Changing an antibody Fv against Vibrio TusB/DsrH

The target, a putative TusB/DsrH sulphur relay protein from Vibrio, or possibly one domain of it: MLHIIKTQSAIADAMSYVSDNDAILLVEDAVYVSNTEHSGFTHLSKSISQCYVLEADLNARGVVGFVNSNIQVVDFLGWVALTEQYQQSMTWE

The starting antibody Fv: VH: QVELVQSGAEVKKPGESLKISCKGSGYSSTSRLVGWVRQAPGKGLEWMGIISLSYGATRYSPSFQGQVTISADKSISTAYLQWSSLKASDTAMYYCARVRGGRNTNDYAYWGQGTLVTVSS VL: DIALTQPASVSGSPGQSITISCTGTSSNIGGGRPVSWYQQHPGKAPKLMIYEDSKRPSGVSNRFSGSKSGNTASLTISGLQAEDEADYYCSSSLNIFIDRVFGGGTKLTVL

The site combines target strand residues, including Y52 and Q72 to V74, with the loop from V67 to I71 and a helical stretch from F76 to Q85. Antibody residues are marked heavy or light, and unmarked residues belong to the target. Numbering runs sequentially along each chain and follows no antibody scheme. Nothing here is measured in a lab: every structure and outcome is a computed prediction.

The starting design, our first lead, cannot be placed reliably on the target, so light F97 in CDR-L3 has no contacts to inspect. What does light F97->L do, trading an aromatic ring for a smaller hydrophobic group?

Result: Predicted binding is about the same, and the starting design stays the current lead. The mutant has no reliable placement either, so contacts tell us nothing here.

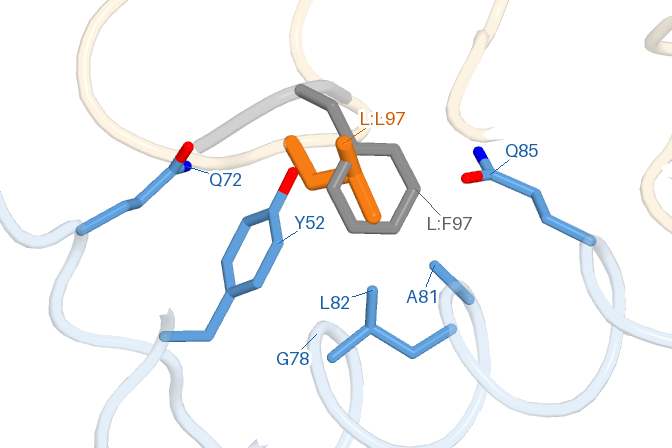
Light F97->L, with the old side chain in gray, the new one in orange and target residues including Y52, Q72 and L82 in blue. Each close-up shows one of several predicted models, with close polar atoms joined by dashes; the discussion ignores those that don't recur across predictions.

Heavy L33 in CDR-H1 and heavy I50 and S52 in CDR-H2 likewise have no defined partners. How does a mutant with heavy L33->V, heavy I50->L and heavy S52->F fare?

Result: It is a poorer predicted binder and is dropped. With neither complex confidently modelled, the cause is unclear.

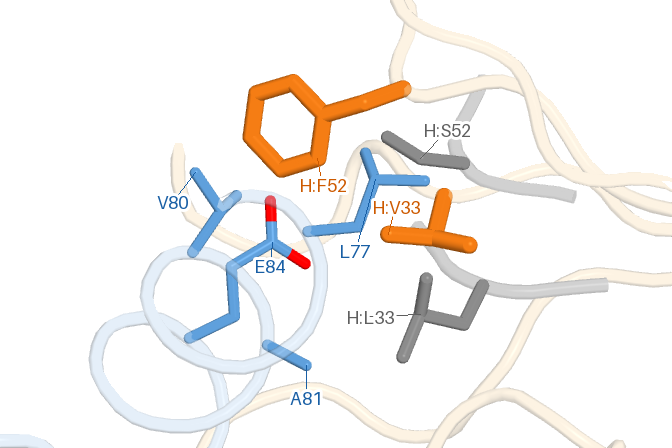
Heavy S52->F and heavy L33->V with target L77, V80, A81 and E84.

What about heavy A57->P in CDR-H2, heavy R100->F in CDR-H3 and light N95->R in CDR-L3, again with no old contacts to go on?

Result: The combination is predicted to strengthen binding and becomes the current lead. The Fv now has a defined position. Heavy P57 rests against F76, while light R95 lies against V73, pairs with it backbone to backbone and hydrogen-bonds to the backbone of V64. Heavy F100 finds no consistent partner. Proline's ring suits an aromatic neighbour and arginine suits exposed carbonyls, but the credit belongs to the set.

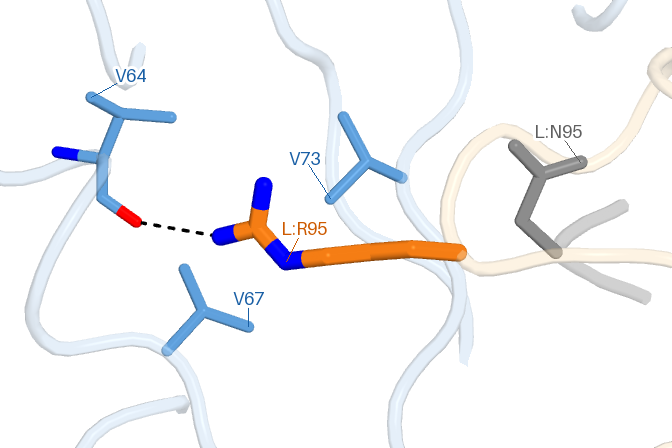
Light N95->R with target V64, V67 and V73.

Light L94 in CDR-L3 hydrogen-bonds to Q72 through its backbone. Does light L94->I, which moves the side chain's branch point, make a difference?

Result: The change is predicted to weaken binding and is not kept. Light I94 loses steady contact, and the bond from light S93 to Q72 goes too. A salt bridge from heavy R59 to D75 and hydrogen bonds from heavy G102 to Q85 and light R33 to N70 appear without compensating. Branching next to the backbone may disfavor the loop shape that meets Q72.

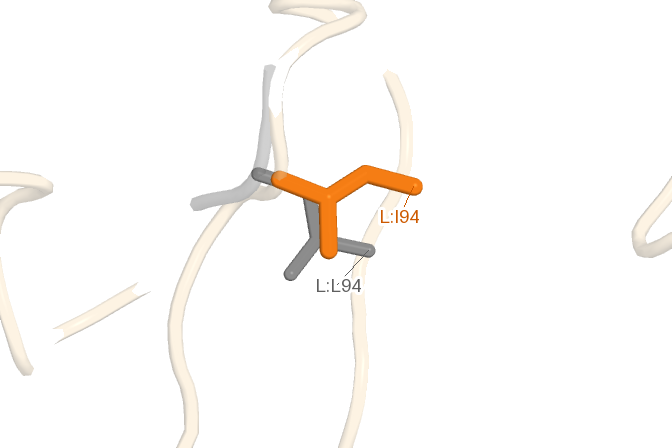
Light L94->I, with no target residue near enough to draw.

Next door, light S93 also hydrogen-bonds to Q72. What follows from light S93->P?

Result: This mutant is a better predicted binder and takes over as the current lead. Light P93 only grazes Q72, so contacts do not explain the gain. Proline restricts the backbone and might steady this version of the loop.

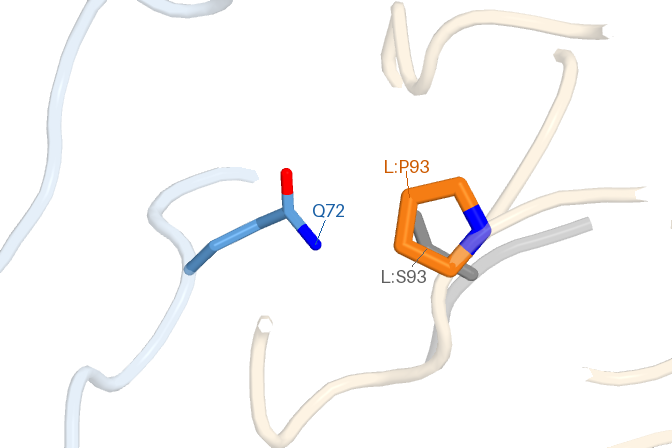
Light S93->P with target Q72.

Light R95 lies against V73 and pairs with its backbone. How does light R95->L, placing a hydrophobic side chain beside that valine, affect the design?

Result: Predicted binding weakens sharply, and the arginine stays. The mutant can no longer be placed with confidence. Leucine has the same backbone groups, so the likely difference is arginine's long polar side chain, which can donate hydrogen bonds to nearby target carbonyls.

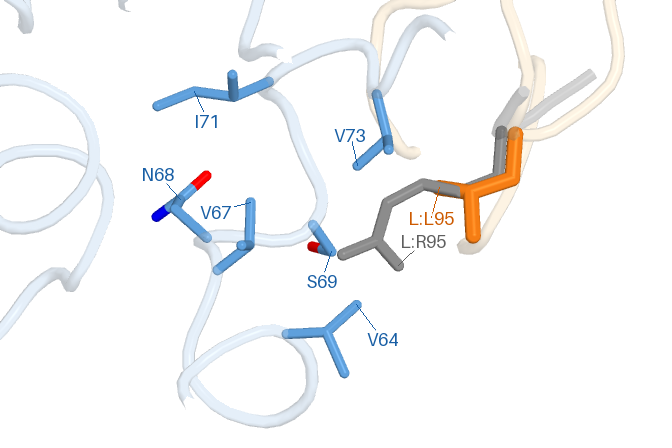
Light R95->L with target residues including V64, V67, I71 and V73.

In the current lead, light F97 nestles among Y52, Q72, G78 and L82, and its backbone bonds to that of V73. What does light F97->L do in this setting?

Result: It makes a far poorer predicted binder, which is discarded. No reliable placement remains, perhaps because leucine cannot fill the space between strand and helix as the broad ring does. The same change probably looked harmless earlier because there was no settled interface to disrupt.

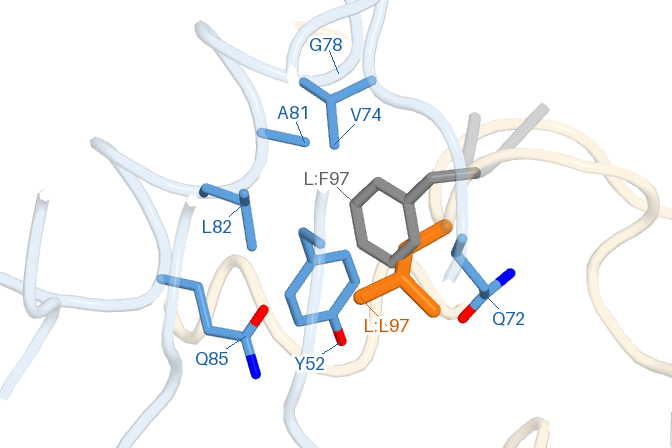
Light F97->L, laid onto the earlier design's pose, with target residues including Y52, Q72, G78 and L82.

Light L94 still meets Q72 through a backbone hydrogen bond. What if light L94->G removes its side chain altogether?

Result: Binding is predicted to strengthen, and the glycine joins the current lead. The bond to Q72 survives, and light F97 now reaches V74 as well. With isoleucine worse than leucine and glycine better, this position seems to value backbone freedom over bulk.

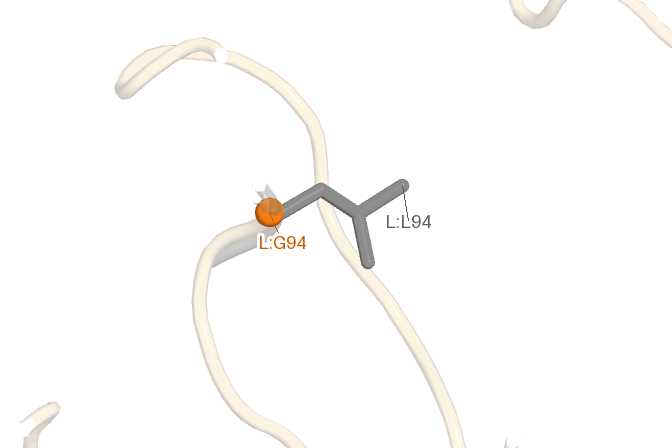
Light L94->G, with no target residue in drawing range.

Light R100, further along CDR-L3, has no lasting contact with the target. Does removing its charge with light R100->Q matter?

Result: Predicted binding is essentially unchanged, so the current lead stands. The glutamine has no steady partner either. Heavy N104 gains a hydrogen bond to Y52 while light F97 loses touch with V74 and G78, shifts that may offset each other.

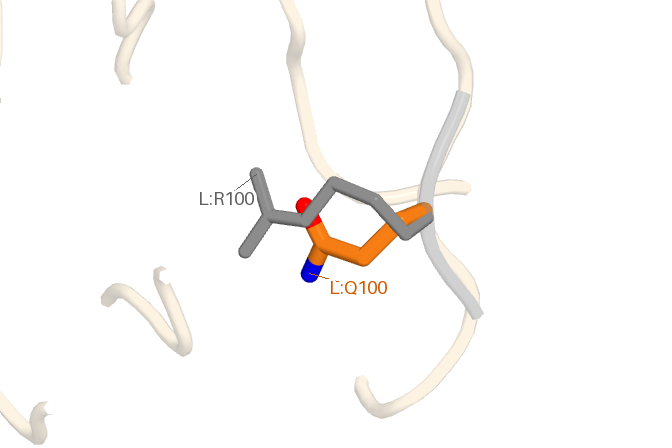
Light R100->Q, with no target residue close enough to show.

Light I98 in CDR-L3 presses against L77 and G78 on the helix. How does the smaller, more polar side chain of light I98->T fare?

Result: The mutant is a poorer predicted binder and is set aside. Threonine keeps L77 but loses G78, and light F97 exchanges V74 and G78 for A81. This nonpolar patch probably prefers isoleucine's fuller hydrocarbon surface to a hydroxyl.

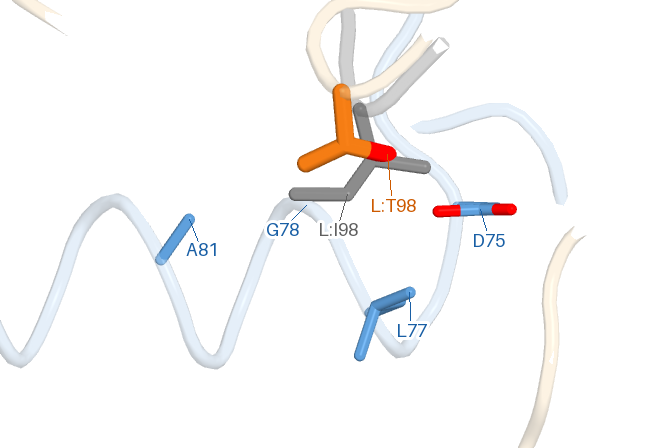
Light I98->T with target D75, L77, G78 and A81.

In CDR-H3, heavy N104 makes a backbone hydrogen bond to Q85. What is the effect of heavy N104->S?

Result: The prediction hardly moves, and the asparagine is retained. Serine only brushes Q85, while light R95 gains a hydrogen bond to the backbone of I71. The old bond may be dispensable, or the new one may make up for it.

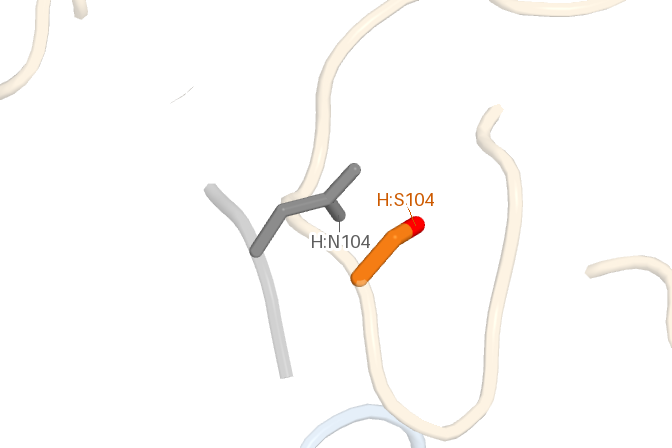
Heavy N104->S, with the old binder laid onto the new pose and no target residue near enough to draw.

Heavy N104 bonds to Q85, light R95 pairs with the V73 backbone, and light I96 in CDR-L3 leans on V73. What happens with heavy N104->V, light R95->S and light I96->L together?

Result: They are predicted to weaken binding, and none is carried forward. Heavy V104 keeps the Q85 bond and adds contact with Y52, and light L96 spreads across E55, V73 and D75. However, light S95 scarcely meets V73, and the hydrogen bonds from light G94 to Q72 and heavy N106 to Q85 disappear. Losing the arginine is a plausible cause, though this mutant does not isolate it.

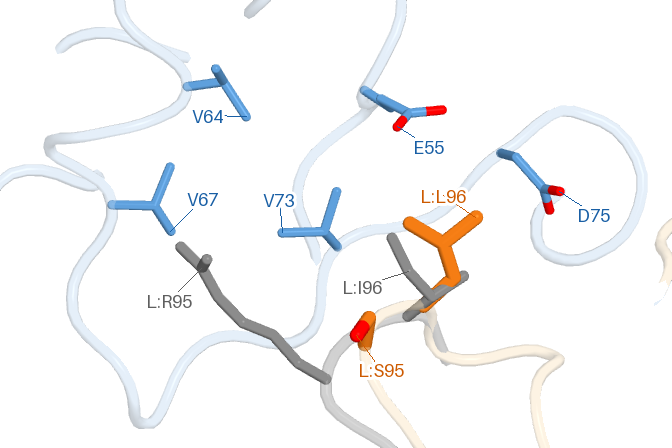
Light I96->L and light R95->S with target E55, V64, V67, V73 and D75.

Heavy L33 sits against A81, heavy N106 in CDR-H3 hydrogen-bonds to Q85, and light G32 in CDR-L1 just reaches S49. What do heavy L33->W, heavy N106->L and light G32->S do in combination?

Result: This is a much poorer predicted binder, leaving the current lead in place. The complex loses its defined arrangement. Tryptophan may crowd the helix, and leucine's side chain cannot hydrogen-bond to Q85, but the three effects cannot be separated.

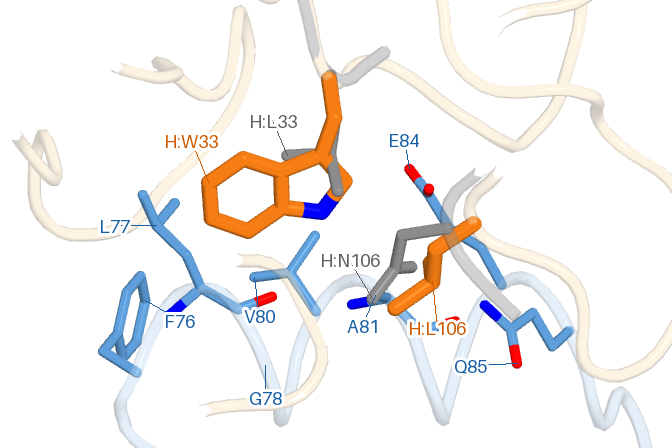
Heavy L33->W and heavy N106->L, laid onto the earlier design's pose, with target residues including V80, A81, E84 and Q85.

Light P93, now followed by glycine, makes only glancing contact with Q72. What comes of restoring the original residue with light P93->S?

Result: The reversal is predicted to strengthen binding and becomes the current lead. Serine recovers its hydrogen bond to Q72, and light S27 in CDR-L1 gains one to S69. Proline is favored beside light L94 and serine beside light G94, which suggests that these neighbours shape the loop jointly.

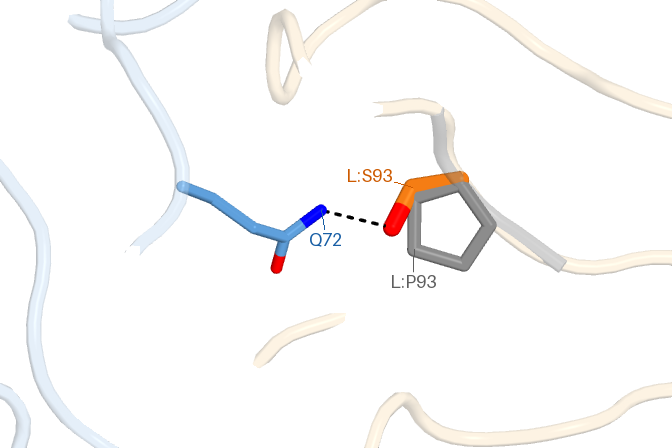
Light P93->S with target Q72.

Light R95 now hydrogen-bonds to the backbones of V67 and I71, besides pairing with V73. How does light R95->T, introducing a residue common in strands, compare?

Result: Predicted binding is weaker, so the arginine remains. Threonine preserves the V73 pairing but loses V67 and I71, and the bonds from heavy N104 to Q85 and light S93 to Q72 also go. Like leucine and serine, it probably lacks arginine's combination of reach and hydrogen-bond donors.

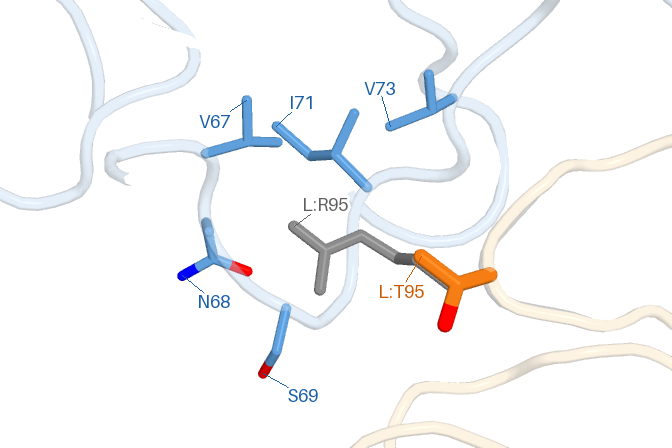
Light R95->T with target V67, N68, S69, I71 and V73.

Heavy S52 skims L77, while in CDR-L1 light S26 and light G32 make faint contact with N70 and S49, respectively. What if all three grow, through heavy S52->N, light S26->T and light G32->N?

Result: The mutant is a poorer predicted binder and is not adopted. Heavy N52 hydrogen-bonds to E84 and light N32 settles against S49 and N70, but light T26 has no steady contact. Heavy Y55 also leaves F76, and light S27 loses its bond to S69. The added bulk may shift the Fv away from more useful contacts.

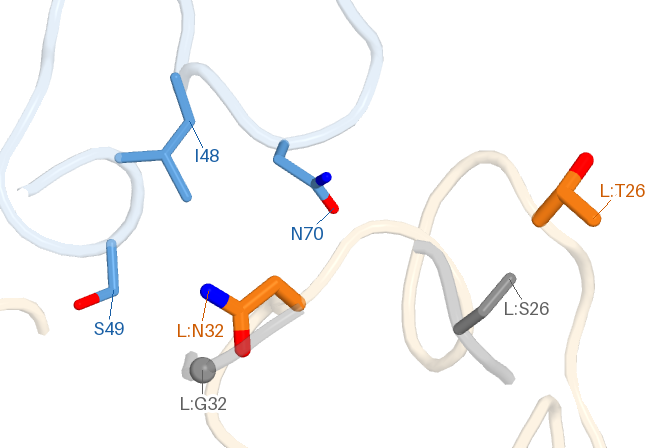
Light G32->N and light S26->T with target I48, S49 and N70.

Heavy S31 in CDR-H1 hydrogen-bonds to E84. What does heavy S31->G do by taking away its side chain?

Result: Predicted binding stays level, and the current lead keeps its serine. Glycine hardly reaches E84, and light F97 loses contact with V74, so neither interaction appears decisive.

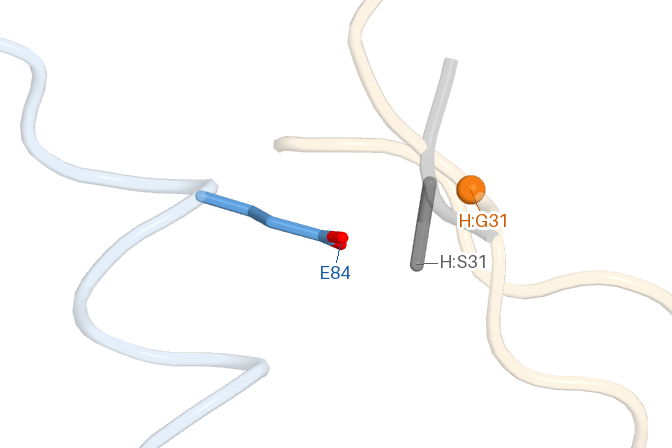
Heavy S31->G with target E84.

The best design overall carries heavy A57->P, heavy R100->F, light L94->G and light N95->R, with light S93 restored. It is a far better predicted binder than the start, and its interface is modelled with confidence.

Its sequence: VH: QVELVQSGAEVKKPGESLKISCKGSGYSSTSRLVGWVRQAPGKGLEWMGIISLSYGPTRYSPSFQGQVTISADKSISTAYLQWSSLKASDTAMYYCARVFGGRNTNDYAYWGQGTLVTVSS VL: DIALTQPASVSGSPGQSITISCTGTSSNIGGGRPVSWYQQHPGKAPKLMIYEDSKRPSGVSNRFSGSKSGNTASLTISGLQAEDEADYYCSSSGRIFIDRVFGGGTKLTVL

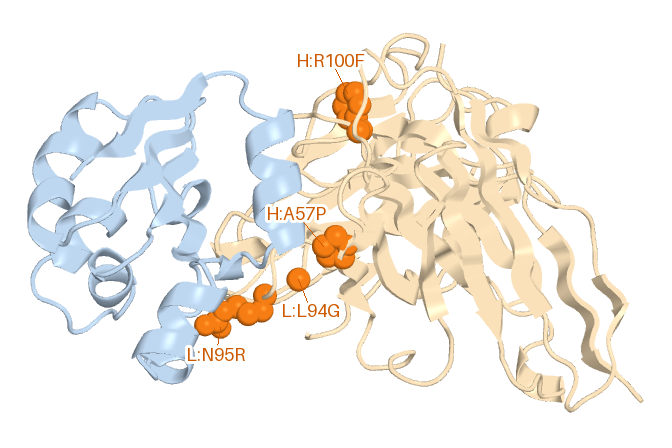
The whole final complex, with the target in pale blue, the binder in pale orange and side chains that differ from the start as orange spheres.

The predictions favor a binder whose CDR-L3 runs along the target strand at Q72 and V73, with backbone hydrogen bonds from light G94, R95 and F97. Light 95 does best with a long hydrogen-bond donor, arginine, reaching the V67 and I71 backbones. Light 97 calls for an aromatic ring between strand and helix, and light 98 for a hydrophobic side chain against L77 and G78. Glycine is preferred at light 94 and, alongside it, serine at light 93.

The heavy chain covers the helix, with nonpolar contacts from heavy L33 to A81 and from heavy Y55 and P57 to F76. Polar groups from heavy S31 and R32 meet E84, and those from heavy N104 to N106 meet Q85. Most of these positions are not tested alone, and heavy 31 and 104 each tolerate a smaller residue.

The predictions argue against shortening light R95, replacing the ring of light F97 with leucine, putting threonine at light 98 or branching light 94 next to its backbone. They also suggest caution in adding bulk at several positions at once, since new contacts can come at the expense of established ones.